# Minibinder interface with the thioesterase YigI

The target was the medium/long-chain acyl-CoA thioesterase YigI from Pseudomonadota.

Target sequence: MKVDNAWDFNADPFHAYLGLTLEETRKDYARIRLPINENTPSGIGGSVNGGVLATMIDMAAVPAVFTNIREGSQPAGTADLQITYLRQAHGKWIDAQAHVVKRGRQLCTIHVDIHSDDGTHLATGRVLYALRS

Starting binder sequence: MSEERRKEFRRLIELARVAYKNDGGGLSKEELEELEELFQKRVVTLFGAAQKDPELKKLFHFLQRRFN

Predicted structure:
């Protein structure tokens, strides 16, 4: 049995296209990273495009949910995504940190914060992630 | 997957199989601590693999019940 035949966050074509990597997991938690370089889509004032930050909120929630799926329950995808932009994103990289706040039978609630490499709080958001039995 | 992560995943499965076969036993205290650390660290990889491998699915939920 090959050890590499599992789903790999970093190898997902969309994640790889953006440059997203999964940096850390533990129970009900995940952290992903986006390096900022010349290929990173830009936004206002040369900052990282706001749509990329929204994407990071959504993408960080998924591995956080996967850390603790109950037997008999299946991932069913994001049902709702909310983001509040706090500051323009600049720096060498940005991290999204997702914490599962509640794991219900049908819905997980995930809180996600995005910080730059210098610790500046760039965005905050919430994901409702659906589960199916 | 990096070579380091691959080694960690193989070790996770090795320890998990011993614990599963022995109904939670068969590991030293140090090995149980290692198993829990590796589980938390590689849990997403294990969950993904479990979708296509019935043995790994059993190991995932066994570890989840024990550590989560």
């Amino acid at each position: 049995m090959k050890v590499d035949n599992a789903w790999d966050f970093n190898a997902d074509p969309f994640h790889a296209y953006l440059g997203l990597t999964l940096e850390e997991t533990r129970k009900d938690y995940a952290r992903i990273r986006l390096p900022i370089n010349e290929n990173t889509p830009s936004g206002i004032g040369g900052s990282v495009n706001g749509g990329v930050l929204a994407t990071m909120i959504d993408m960080a929630a998924v591995p956080a949910v996967f850390t603790n799926i109950r037997e008999g329950s299946q991932p069913a995808g994001t049902a709702d995504l909310q983001i509040t932009y706090l500051r323009q994103a600049h720096g060498k990289w940005i991290d999204a940190q997702a914490h599962v706040v509640k794991r219900g039978r049908q819905l997980c609630t995930i809180h996600v914060d995005i910080h730059s490499d210098d610790g500046t709080h760039l965005a905050t958001g919430r994901v409702l992630y659906a589960l199916r039995s | 997957m990096s070579e380091e992560r691959r080694k960690e995943f193989r070790r996770l499965i090795e320890l998990a199989r011993v614990a599963y076969k022995n109904d939670g036993g068969g590991l030293s205290k140090e090995e149980l601590e290692e198993l829990e650390e590796l589980f938390q660290k590689r849990v997403v990889t294990l969950f993904g693999a479990a979708q296509k491998d019935p043995e790994l699915k059993k190991l995932f939920h066994f570890l989840q019940r024990r550590f989560n």

All structures and changes in binding described here were computed predictions, not measurements.

## The interface around target Lys27 and Val3

The first candidate carried p.Asn68Gln at the binder's C-terminus, and the predicted verdict was a loss against the reference (the best design so far, here the starting binder). Binder Asn68 had rested against target Lys27 and Asn68, hydrogen-bonding to the target's Thr67 backbone and, through its own backbone, to Lys27. Glutamine kept only the Lys27 packing and the Thr67 bond, while binder Gln40 and Gln64 also lost hydrogen bonds. The longer side chain probably fitted this polar network less well, and new contacts from binder Arg5 and Thr45 did not compensate.

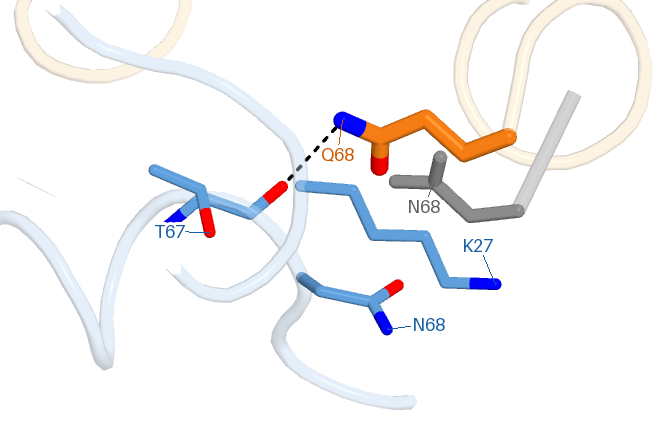
Binder p.Asn68Gln, with the old side chain in gray, the new one in orange, and target Lys27, Thr67 and Asn68 in blue. In every panel, a dashed line is a polar contact in that particular model; the text goes by what most predictions agree on, which may be fewer bonds.

Applied to the reference, p.Gln40Ser in helix 2 was predicted to be binding-neutral and was not kept. Serine traded glutamine's hydrogen bond to the backbone of target Lys27 for one to the backbone of target Thr25, and binder Gln64 lost its bond to the target's Asn68 backbone. The bond from the binder's own main chain to Thr25 survived, which may explain the tolerance.

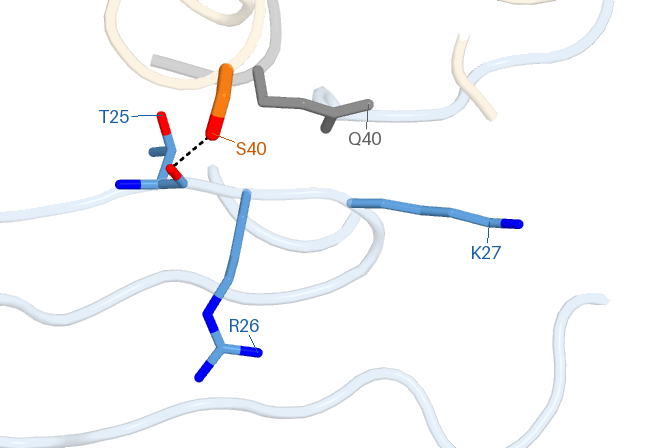
Binder p.Gln40Ser beside target Thr25, Arg26 and Lys27.

The computed verdict on p.Arg10Leu, in helix 1, was unchanged binding, so the reference stood. Arginine had lain against target Val3, whereas leucine only grazed target Met1. The binder's own Met1 picked up Val3, perhaps making up the difference, although binder Gln64 and Asn68 lost contacts with target Asn68.

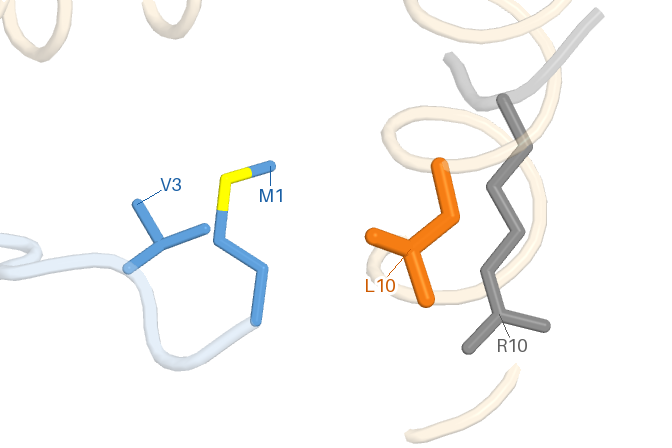
Binder p.Arg10Leu near target Met1 and Val3.

## Binder helices 2 and 3 against target Phe66 to Ile69

The next candidate combined p.Thr45Tyr and p.Phe47Asp in helix 2, and its predicted hold on the target was far looser. Binder Thr45 had only brushed target Ala6 and Trp7, while binder Phe47 had nestled against target Phe66, Ile69 and Pro75. The candidate could not be placed reliably on the target, leaving its contacts unknown. A charge facing that hydrophobic patch could have been costly, as could tyrosine's bulk, but the effects were not separated. Both mutations were dropped.

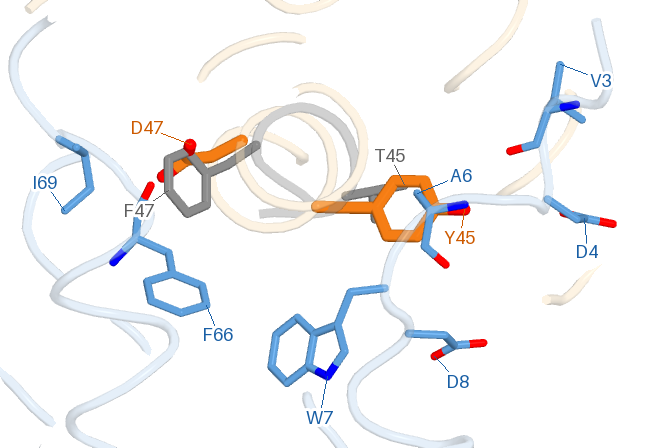
Binder p.Thr45Tyr and p.Phe47Asp laid onto the reference's pose, with target residues including Ala6, Trp7, Phe66 and Ile69.

Relative to the reference, p.Val43Pro greatly weakened the modelled association and was discarded. Valine had sat in helix 2 against target Thr67, and no trustworthy complex emerged with proline. Because proline lacks the amide hydrogen that helical hydrogen bonding requires, it may have distorted the helix that also presented binder Val44 and Phe47.

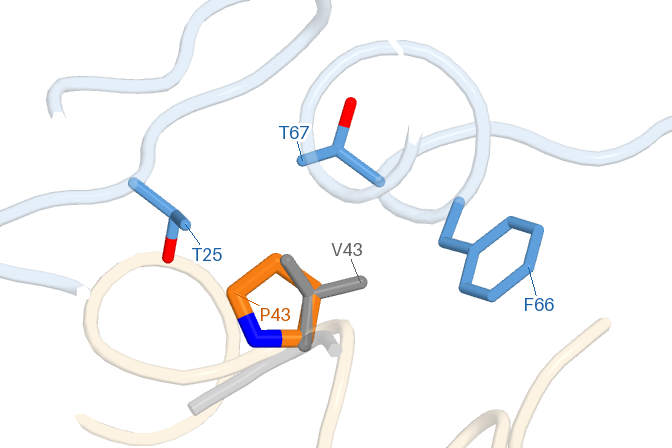
Binder p.Val43Pro with target Thr25, Phe66 and Thr67.

In helix 3, p.Gln64Asn seemed to help predicted binding, and this candidate became the reference. Glutamine had hydrogen-bonded to the side chain of target Asn68 and to the backbones of target Asn68 and Ile69. Asparagine kept these bonds except the one to the Asn68 backbone, so the contacts alone did not explain the gain. Possibly the shorter amide gave up less freedom of movement in reaching the target loop.

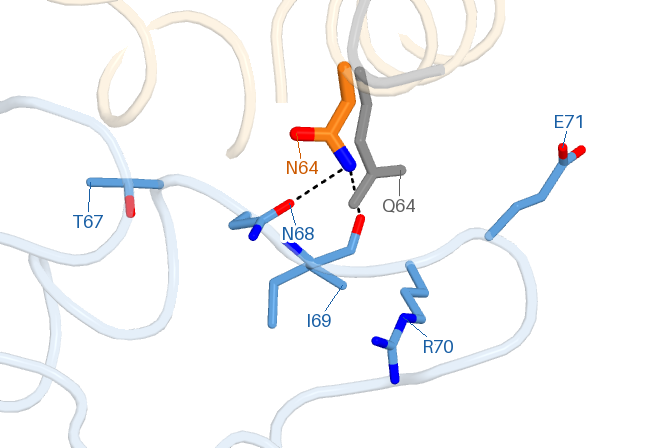
Binder p.Gln64Asn beside target residues Thr67 to Glu71.

Next, p.Phe60Tyr in helix 3 was assessed, and the verdict was a predicted gain. Phenylalanine had simply leaned on target Ile69. Tyrosine preserved that contact and added hydrogen bonds to the backbone of target Phe66, Asn68 and Ile69. Its hydroxyl appeared to satisfy main-chain polar groups without sacrificing the ring's packing. The mutation was carried forward.

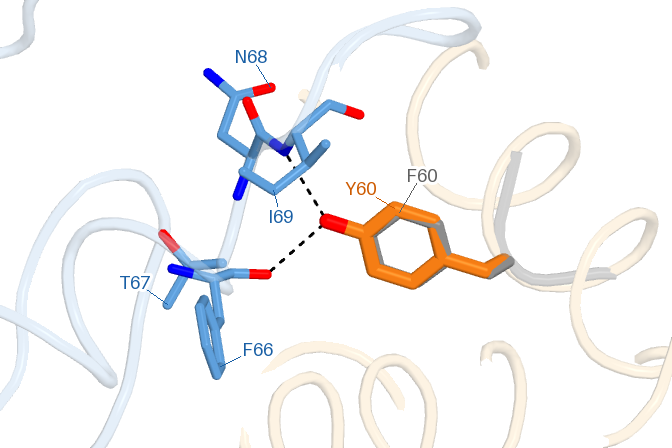
Binder p.Phe60Tyr with target Phe66, Thr67, Asn68 and Ile69.

Applied together, p.Gln51Met in helix 2 and p.Leu56Ala in helix 3 favored binding in the prediction, and both entered the reference. Neither original residue had touched the target consistently. Binder Met51 now reached target Phe66, while binder Ala56 still made no lasting contact. A flexible, nonpolar methionine suits an aromatic neighbor and offered a plausible explanation, but neither mutation was tested alone.

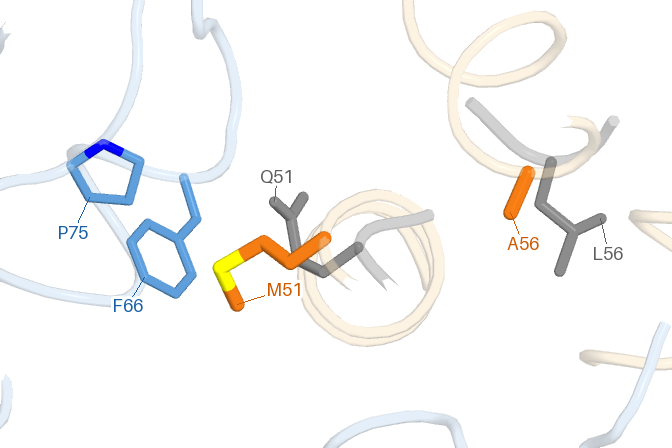
Binder p.Gln51Met and p.Leu56Ala with target Phe66 and Pro75.

## The target's N-terminal segment and hydrophobic surface

The verdict on p.Asp53Phe, in the loop after helix 2, combined with p.Arg65Val in helix 3 was unchanged predicted binding. Aspartate had scarcely reached target Met1, whereas phenylalanine packed against target Met1 and Asn5. Valine gave up arginine's salt bridge to target Glu71, and binder Thr45 switched its hydrogen bond from the target's Trp7 backbone to Asp8. Gains and losses may have cancelled, or each may have mattered little. Neither mutation was kept.

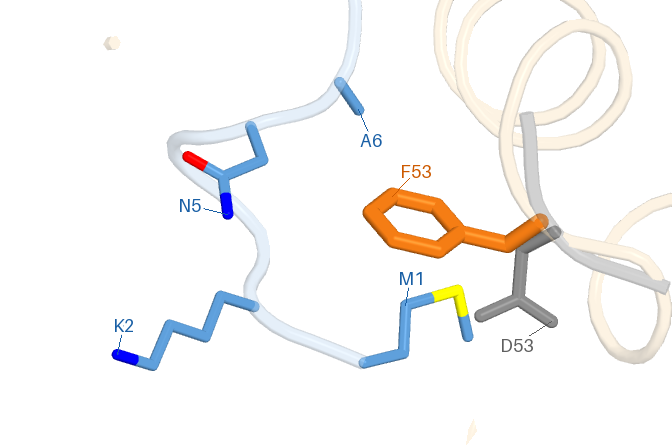
Binder p.Asp53Phe near target Met1, Lys2, Asn5 and Ala6.

With p.Met1Val at the binder's N-terminus, the computed hold was neither tighter nor looser, and the reference stayed. Methionine had contacted target Val3 and Asp8, with a main-chain hydrogen bond to Asp8. Valine lay against target Asp8 and Ala11 without that bond, while binder Arg10 and Ile13 covered Val3. This end of the interface seemed able to rearrange at little cost.

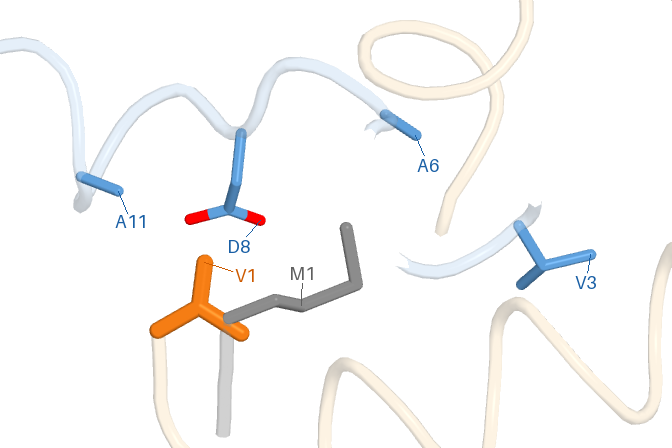
Binder p.Met1Val with target Val3, Ala6, Asp8 and Ala11.

Relative to the reference, p.Phe47Tyr in helix 2 did not appreciably alter the predicted association and was not adopted. Both rings packed against target Phe66, Ile69 and Pro75. Unlike at binder position 60, the added hydroxyl found no hydrogen-bond partner on the target, suggesting that the ring was what counted here.

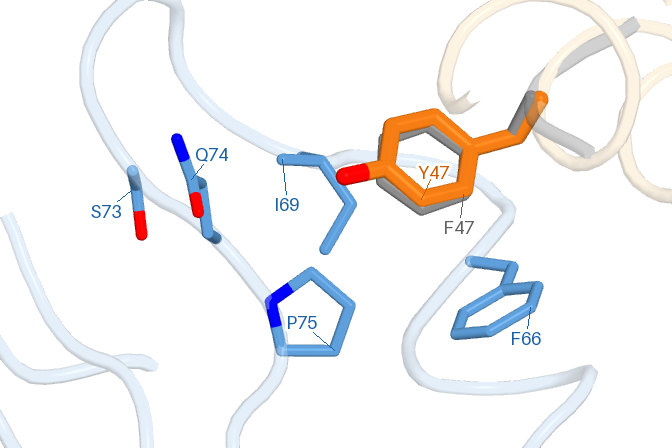
Binder p.Phe47Tyr with target Phe66, Ile69, Ser73, Gln74 and Pro75.

Also in helix 2, p.Val44Leu seemed to hurt modelled binding severely and was rejected. Valine had fitted among target Trp7, Leu22, Pro63 and Phe66, where a loop, a strand and a helix met. Leucine touched all of these and target Thr25 as well, so lost contacts did not account for the result. The likeliest reading was a snug pocket that could not take a longer, differently branched side chain without strain.

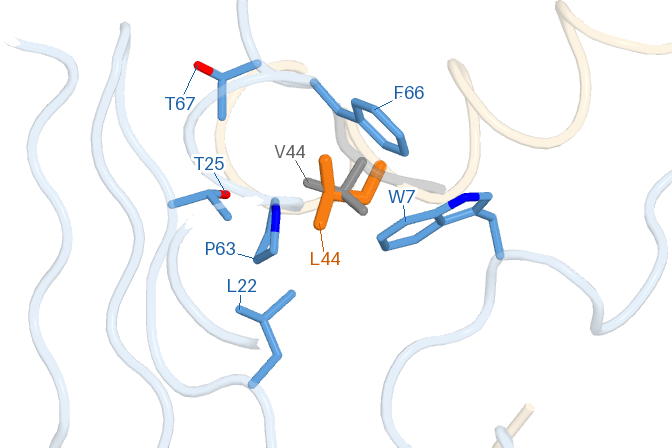
Binder p.Val44Leu among target Trp7, Leu22, Thr25, Pro63, Phe66 and Thr67.

## Target Glu71 and the stretch from Val3 to Ala11

When p.His61Tyr in helix 3 was assessed, the predicted verdict was neutral, and histidine stayed. Tyrosine retained histidine's contact with target Glu71 and extended to target Arg70, while binder Asn68 regained contact with target Asn68. Extra packing against flexible, charged loop residues was apparently worth little.

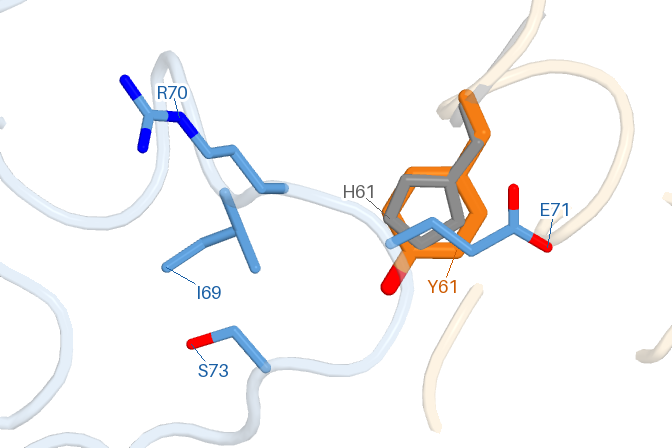
Binder p.His61Tyr beside target Ile69, Arg70, Glu71 and Ser73.

Applied to the reference, p.Lys52Tyr in helix 2 was computed to be binding-neutral and was left out. Lysine had only skimmed target Asn5, whereas tyrosine hydrogen-bonded to its backbone, and binder Arg10 settled against target Val3. The new bond may merely have replaced one with water.

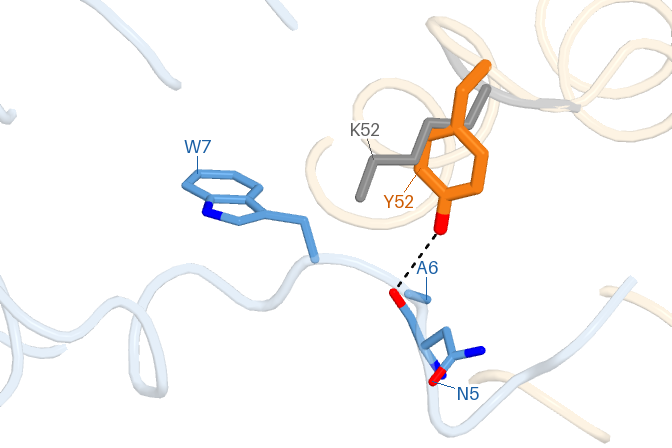
Binder p.Lys52Tyr with target Asn5, Ala6 and Trp7.

The predicted verdict on p.Arg10Gln in helix 1 was unchanged binding, so arginine remained. In this reference, arginine made only glancing contact with target Val3, and glutamine packed against it more fully. Together with the earlier leucine candidate, this suggested a permissive position.

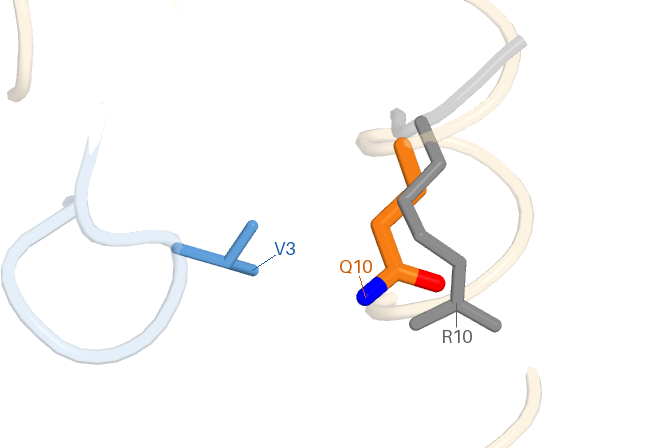
Binder p.Arg10Gln beside target Val3.

Pairing p.Met1Tyr at the N-terminus with p.Lys41Ser in helix 2 left the binder's expected hold about the same, and neither was retained. Tyrosine rested on target Ala11, giving up methionine's contacts with target Val3 and Asp8. Binder Arg10 and Ile13 took over Val3, and binder Thr45 bonded to Asp8 instead of the target's Trp7 backbone, possibly compensating. At binder position 41, both lysine and serine hardly reached target Thr25.

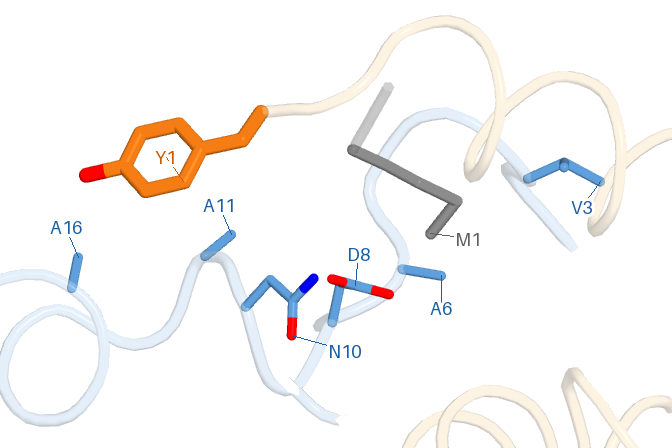
Binder p.Met1Tyr with target Val3, Ala6, Asp8, Asn10, Ala11 and Ala16.

## The interface as a whole

The best design carried p.Gln51Met, p.Leu56Ala, p.Phe60Tyr and p.Gln64Asn. Its interface was modelled with confidence, and its predicted binding was far better than the starting binder's.

Final binder sequence: MSEERRKEFRRLIELARVAYKNDGGGLSKEELEELEELFQKRVVTLFGAAMKDPEAKKLYHFLNRRFN

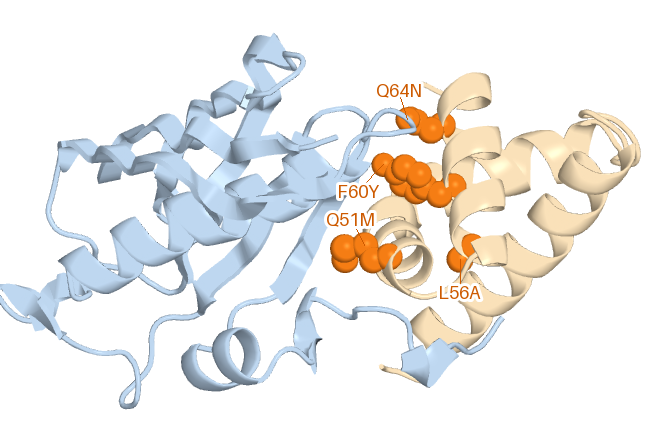
The final complex, with the target in pale blue, the binder in pale orange, and side chains that differ from the start as orange spheres.

The predictions favored an unbroken helix 2 presenting nonpolar side chains around target Phe66: Val43 against target Thr67, a compact Val44 in the pocket, and an aromatic ring at binder position 47. Binder Met51 extended that face, although its benefit was seen only together with Ala56. Along the target's Phe66 to Ile69 stretch, they favored hydrogen-bonding groups of a particular reach, namely tyrosine at binder position 60 and asparagine over glutamine at 64 and 68.

Binder positions 1, 10, 40, 41, 52 and 61 tolerated the mutations tried, as did 53 and 65 when changed together, but added contacts there brought no predicted gain. The predictions argued most strongly against proline at binder position 43, leucine at 44, and the combination of tyrosine at 45 with aspartate at 47.